Side-chain replacements in a minibinder against a DUF6917 protein

Target, a DUF6917 domain-containing protein from Actinomycetes: MAPTTSTLFSARSDVTAHWVAVMRHRRNDRALVPAPLRTRCLRAGEIHEFILCRPGTDPAEPMNEVSYLGFAEISRGGVLEVGDELYAGNRLVGTIHGFDEIHLPNHYNILVAVPELITGADAGLRPGEPLTMTAGADKKDHTP

Starting binder, 63 residues: GLTLAEQREVAVVRLRALLAETVAEGKITRRQAAEILVKVTDDIATDSQGGALVDSLRAFFEQ

In silico complex, binder last:
Amino acid sequence: MAPTTSTLFSARSDVTAHWVAVMRHRRNDRALVPAPLRTRCLRAGEIHEFILCRPGTDPAEPMNEVSYLGFAEISRGGVLEVGDELYAGNRLVGTIHGFDEIHLPNHYNILVAVPELITGADAGLRPGEPLTMTAGADKKDHTP
Amino acid sequence: GLTLAEQREVAVVRLRALLAETVAEGKITRRQAAEILVKVTDDIATDSQGGALVDSLRAFFEQ
């Protein structure tokens, strides 16, 4: 089914990537506060680090507990937006929460909101395997 | 033992060596290694367990 009222515009193409390194790292001192930007243009060949977080109710509250999935190289570029869904193969991992820009101006981490923090190793990710980031703008029909 | 700053310096040296080995083995490209180096170096600078971070990467490249 086409997206609901938002289909007045073409749906964004998926951003695809593949894992180049998988991590088994967690930390409880990250002091993570997402940048205020809600979108980023990702280009093929870029390498990005994916970090899992559990956002609380206060968006200004730094998140200290995080886990790391790993590094993925973008295969097919596009626009990634907060609320998009991250799939490892066919498995929904979580939703894009934001971007961490501590490496400004040229580098950032992609933040994924999840109910439970796991590492890339815990998730069974392996280098070479695909991941897809797809629009989550509307997974339901529009209201009647 | 080593101070935290010294541990971080050692971790960056280990990271460079790991990435160079991984490139030489053909598991990642020089471009991929350069991108990983920048990001992990910054992570090491803020992580009190920086050596563990490099070990995390090594375990997956050595399979």

The site lies mostly on the target's strands. Binder helix 2 covers target I47 and F71 and reaches loop residues H103 and H107. The following binder loop meets target H25 and R27, and helix 3 lies along target A21 to H25. All structures and outcomes here are computed, and none has been confirmed by experiment. Each variant is built on the current lead, initially the starting binder.

1. Which direction does predicted binding move with V38->L + K39->N + S56->Q? Result: Sharply downward. In the lead, K39 rests against target F71 and H107, S56 hydrogen-bonds to the target R24 backbone, and V38 has no consistent partner. The variant cannot be placed reliably, and no single replacement can be blamed.

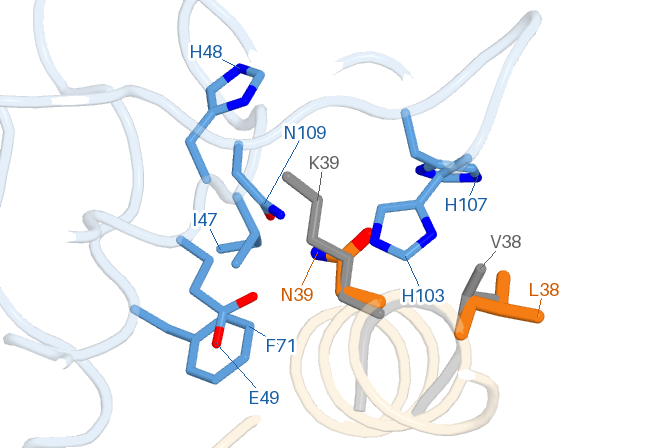
K39->N + V38->L overlaid on the lead's pose near target I47, F71 and H107, with old side chains gray, new ones orange and target residues blue. Only one of the repeated predictions is pictured each time, with dashes for its possible hydrogen bonds; the discussion ignores those that don't recur across predictions.

2. Could you please tell me whether I36->L loses or gains affinity? Result: It gains a great deal of predicted affinity and becomes the current lead. This helix 2 residue keeps target F71 and adds A21, while binder K39 reaches target I47 and binder D42 bonds to target N106. Leucine branches farther from the backbone, which may fit this hydrophobic patch better.

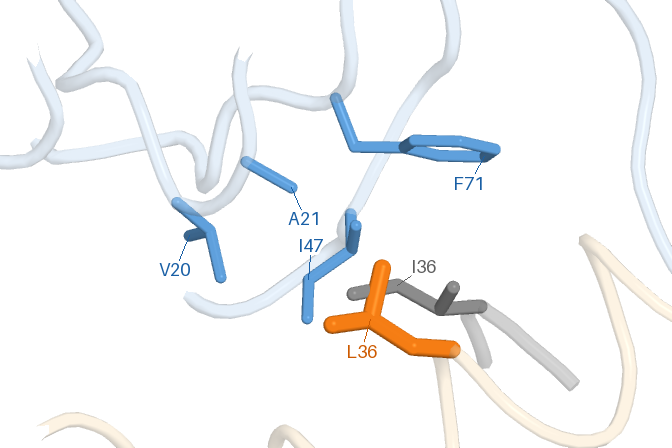
I36->L beside target V20, A21, I47 and F71.

3. What is the predicted effect of S56->L on complex formation? Result: It is disfavoured. On helix 3, leucine keeps serine's contact with target R24 and adds a backbone hydrogen bond there, plus contact with target H25. These gains do not explain the decline.

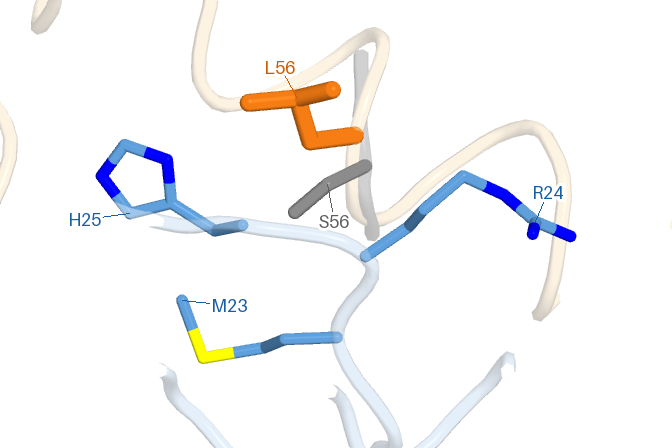
S56->L beside target M23, R24 and H25.

4. Were the binder to carry L36->V + K39->N + F60->V, how would it fare? Result: Likely much worse than the current lead. V36 loses target F71, N39 loses target I47 although it bonds to H107, and V60 loses target R24. Shortening these side chains together probably thins the packing.

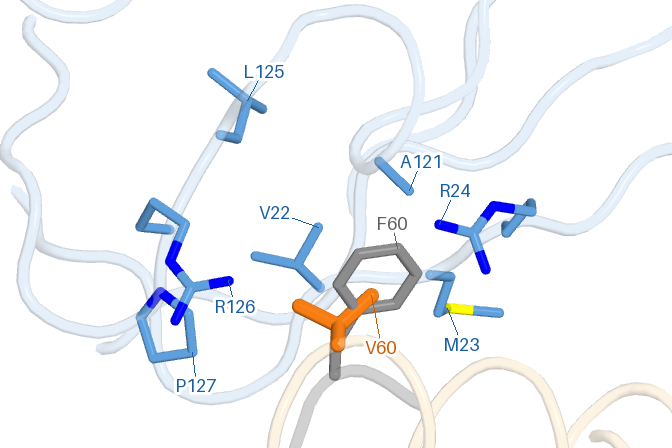
F60->V near target V22, R24 and A121.

5. Is D47->Q + L57->W + F60->Y an improvement over the current lead? Result: No, it is predicted to be a large step backward. Neutral Q47 in the binder loop keeps the hydrogen bond to target H25 but forfeits the R27 salt bridge. W57 leaves target M23, and Y60 moves there from target V22, R24 and A121. The added bulk may unseat helix 3.

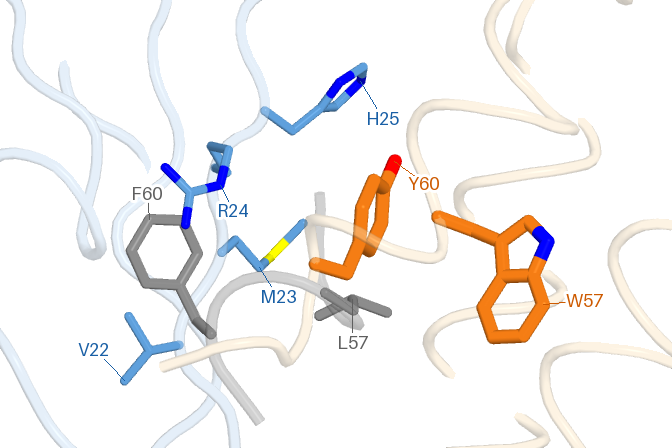
F60->Y + L57->W near target V22 to H25, with the old binder overlaid on the new pose.

6. Which way does modelled binding move with K39->L? Result: Nowhere; it stays about flat, and K39 is kept. Leucine touches the same target residues, I47, F71 and H107, suggesting that lysine contributes through its hydrocarbon stem more than its charge.

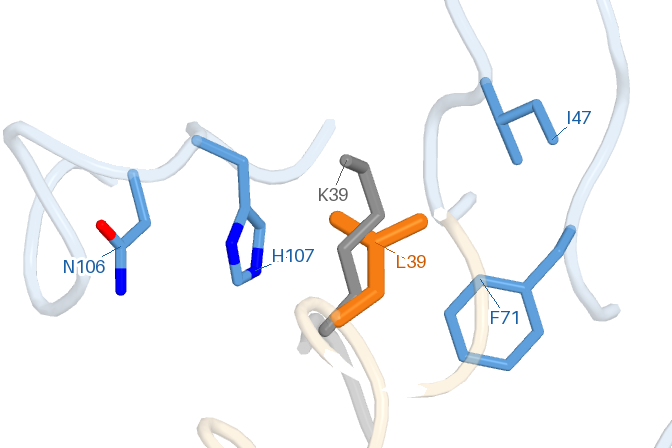
K39->L beside target I47, F71 and H107.

7. Does I28->W + D42->T + S56->W lose or gain affinity? Result: It loses heavily in predicted affinity. In the lead, loop residue I28 grazes target V20, D42 hydrogen-bonds to target N106 and H107, and S56 touches target R24. No dependable pose emerges for the variant, so crowding by tryptophan and broken aspartate bonds are only possible causes.

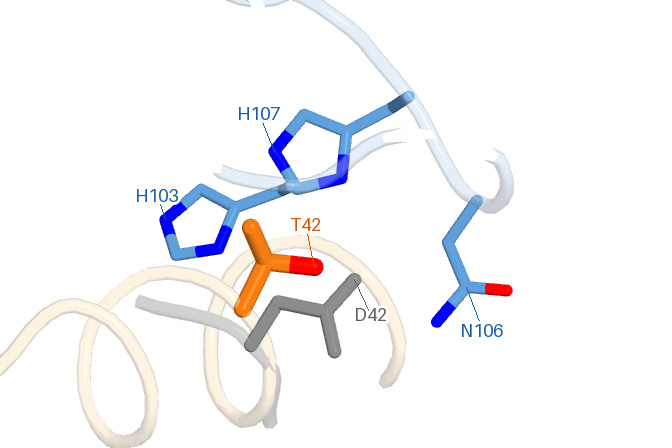
D42->T overlaid on the lead's pose near target H103, N106 and H107.

8. How is L57->H predicted to affect complex formation? Result: Unfavourably. Leucine sits against target M23, which histidine hardly reaches, and binder D42 loses its bond to target H107. A polar ring is probably a poorer partner for methionine.

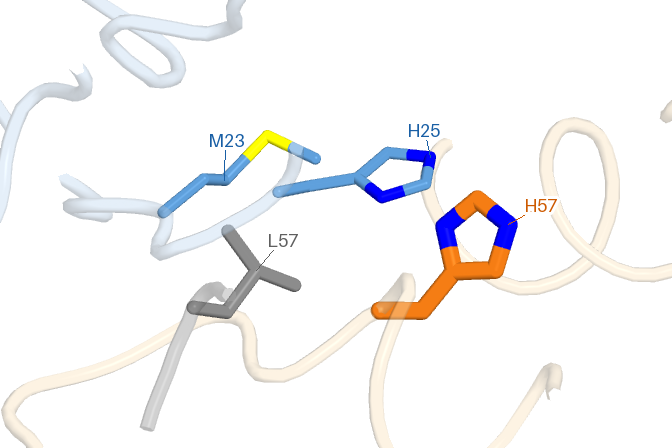
L57->H near target M23 and H25, with the old binder overlaid on the new pose.

9. How would a binder carrying L53->E fare? Result: Likely far worse than the current lead. This helix 3 position still touches target M23 and H25, though binder D47 packs less against target R27. The likely cost is a charge placed where leucine offers a nonpolar surface.

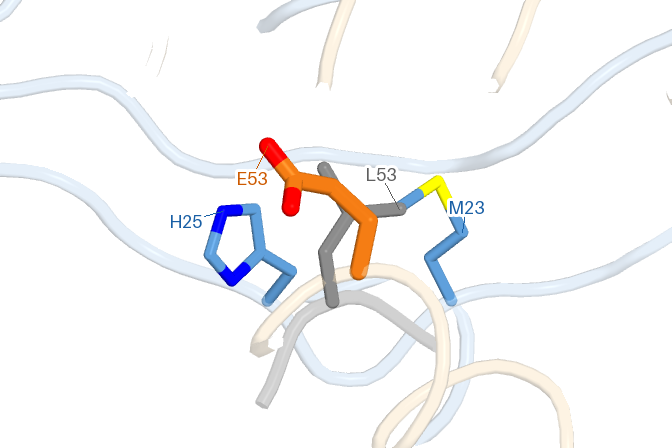
L53->E beside target M23 and H25.

10. Is F61->V an improvement? Result: No, it is predicted to be on par, and F61 stays. Valine gives up most of the contact with target A21, while binder L36 picks up target V20. The ring at this end of helix 3 seems dispensable.

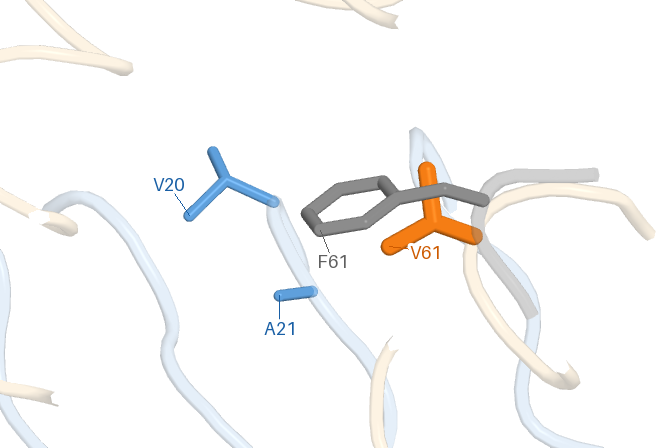
F61->V near target V20 and A21.

11. Which direction does predicted binding move with D47->H + F60->S + Q63->S? Result: Upward, making this the current lead. H47 gives up the salt bridge to target R27 but lies against both R27 and H25, still bonding to the latter. S60 trades contact with target R24 and A121 for A21 and a hydrogen bond to the V22 backbone. Terminal S63, like glutamine, only skims the target. A small hydroxyl may suit the exposed strand backbone, but credit cannot be divided among the replacements.

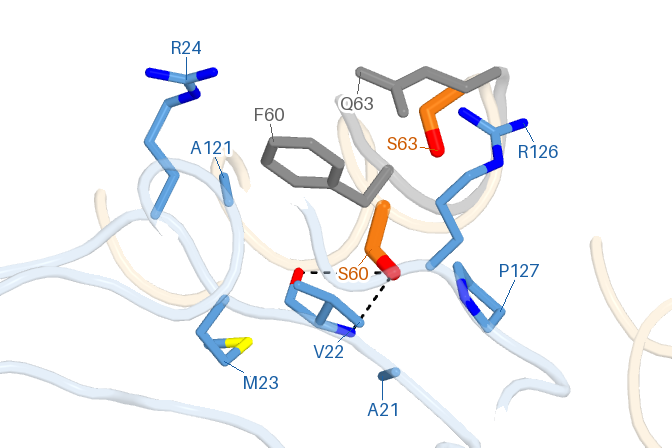
F60->S + Q63->S near target A21, V22, R126 and P127.

12. Could you tell me whether K39->L loses or gains affinity in this new lead? Result: Neither is predicted, so K39 remains. Leucine retains target I47, F71 and H107 and adds H103, while binder V38 and D42 lose target N106. Again, nonpolar reach appears sufficient.

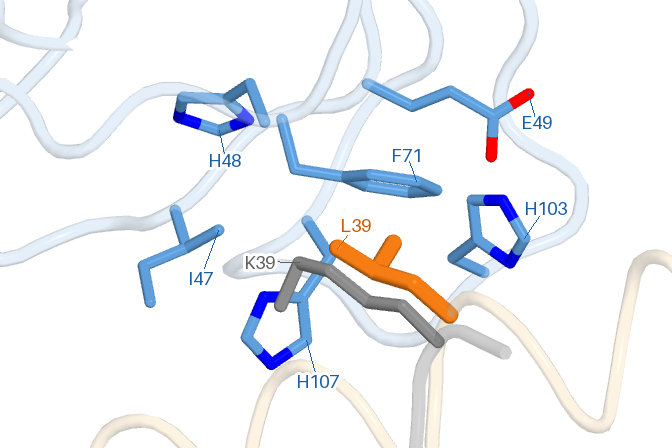
K39->L among target I47, F71, H103 and H107.

13. What is the predicted effect of L36->Y + D42->H + D43->S on complex formation? Result: It is strongly disfavoured. The binder shifts, Y36 leaves target F71 for I47 and E73, and H42 lacks aspartate's bonds to target N106 and H107. S43 replaces a like-charge encounter with target E49 by a hydrogen bond, apparently too little to compensate.

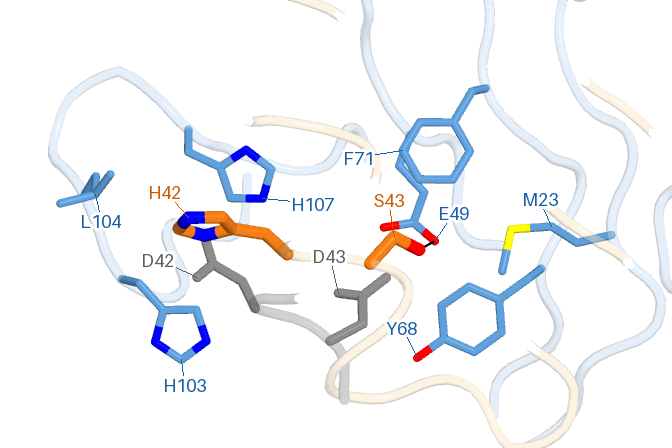
D42->H + D43->S near target E49, F71, H103 and H107.

14. Were the binder to carry S63->E, how would it fare? Result: Likely on par with the current lead, which keeps S63. Serine brushes target R126 and P127, whereas glutamate forms a salt bridge with R126. An ion pair at a presumably mobile chain end may be worth little.

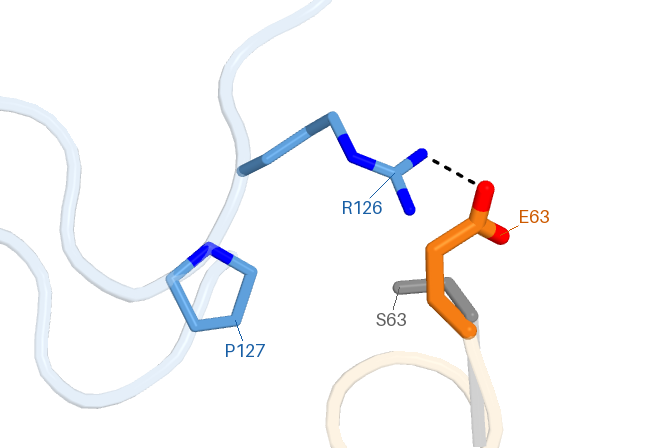
S63->E near target R126 and P127.

15. Is K39->T an improvement over the current lead? Result: No, a major setback is predicted. Threonine keeps target F71 and H107 but loses I47. Since leucine is tolerated, the trouble is probably threonine's short reach or poor fit in a helix, rather than the missing charge.

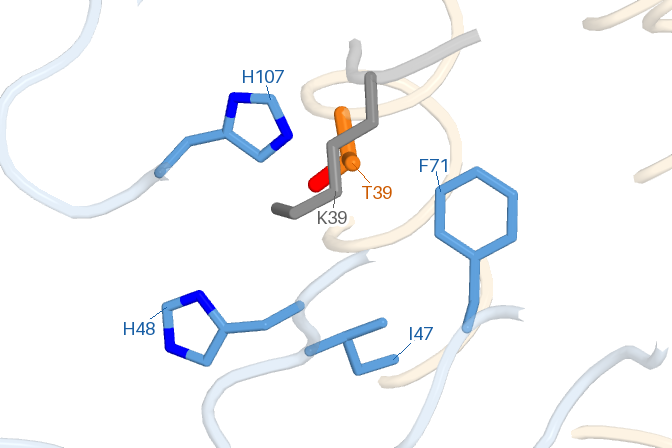
K39->T beside target I47, F71 and H107.

16. Which way does computed binding move with H47->E + L53->N + L57->I? Result: Steeply downward. E47 adds a salt bridge to target R27, but N53 and I57 keep only faint contact with target H25 and M23, where the leucines sit firmly. Looser packing of helix 3 is a plausible cause.

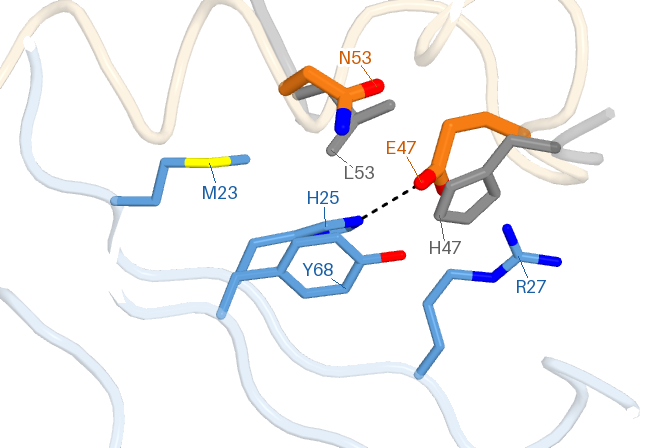
H47->E + L53->N near target M23, H25 and R27.

17. Does Q32->M + D42->N + F61->L lose or gain affinity? Result: A large loss is predicted. M32 on helix 2 keeps target I47 but loses V20 and the hydrogen bond to E73. N42 retains only its bond to target H107, and L61 loosens from target A21. Given the earlier tolerance of valine at 61, the polar losses are the likelier cause.

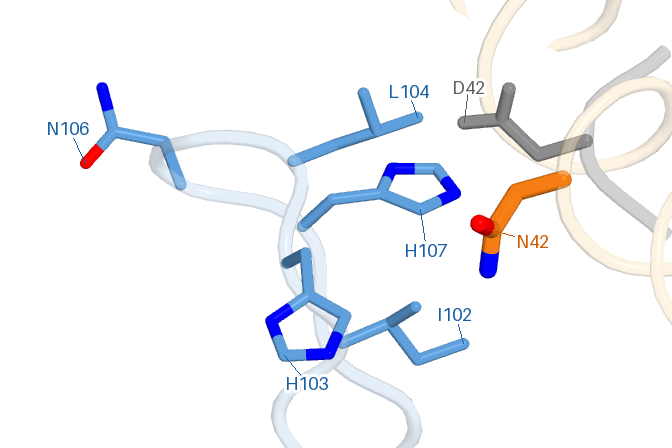
D42->N beside target H103, N106 and H107.

18. How is H47->E alone predicted to affect complex formation? Result: It leaves it essentially unaffected, and H47 stays. Glutamate keeps the hydrogen bond to target H25 and exchanges packing on that ring for a salt bridge with target R27. This points to the leucine replacements as the problem in variant 16.

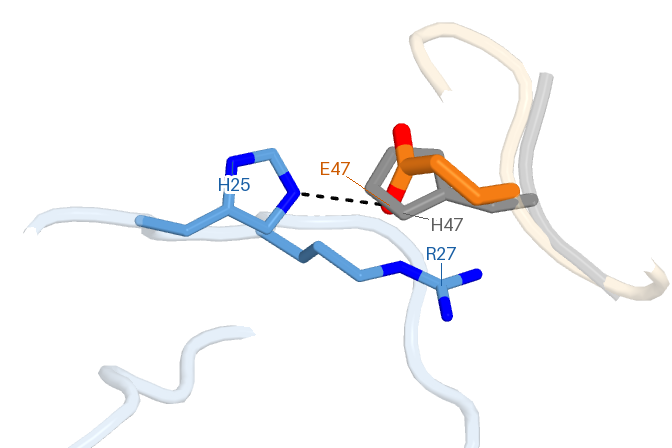
H47->E beside target H25 and R27.

19. Were the current lead to carry L53->E, how would it fare? Result: Likely far worse. Leucine lies against target H25, while the glutamate variant finds no trustworthy placement. Together with variant 9, this suggests that the position tolerates a negative charge poorly.

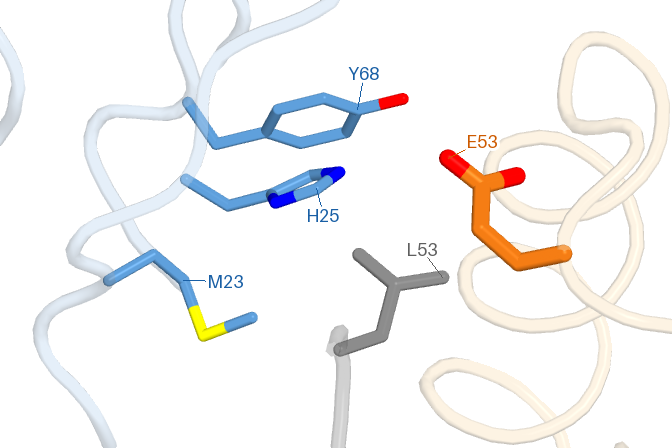
L53->E overlaid on the lead's pose near target M23, H25 and Y68.

The best design is variant 11, which carries I36->L + D47->H + F60->S + Q63->S. Its interface is confidently modelled, and it is predicted to bind far better than the start.

Final binder: GLTLAEQREVAVVRLRALLAETVAEGKITRRQAAELLVKVTDDIATHSQGGALVDSLRASFES

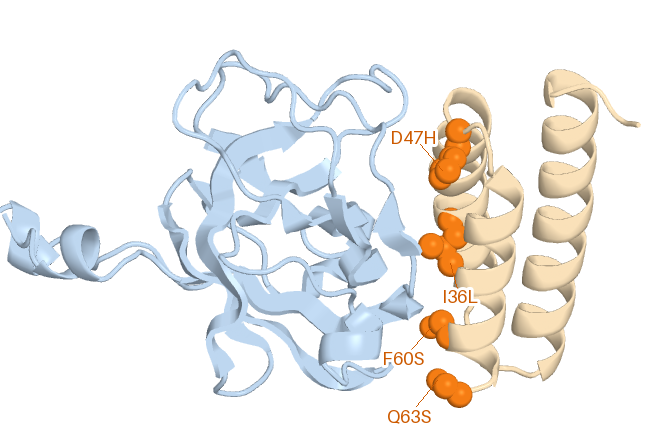
The whole final complex, with the target pale blue, the binder pale orange and side chains that differ from the start as orange spheres.

What does this target want from a binder? On helix 2, the predictions favour leucine at 36 against target F71, and lysine or leucine at 39 to span target I47, F71 and H107. They also appear to favour Q32 bonding to target E73 and D42 bonding to target N106 and H107, although neither is tested alone. On helix 3, they favour leucines at 53 and 57 over target H25 and M23, and serine over leucine at 56.

Histidine or glutamate at binder position 47 serves beside target H25 and R27, and serine at 60, bonded to the target V22 backbone, belongs to a favourable combination. Binder positions 61 and 63 accept the single replacements tried. The predictions argue against short, branched residues at 36 and 39, negative charge at 53, a polar ring at 57 and extra bulk at 56.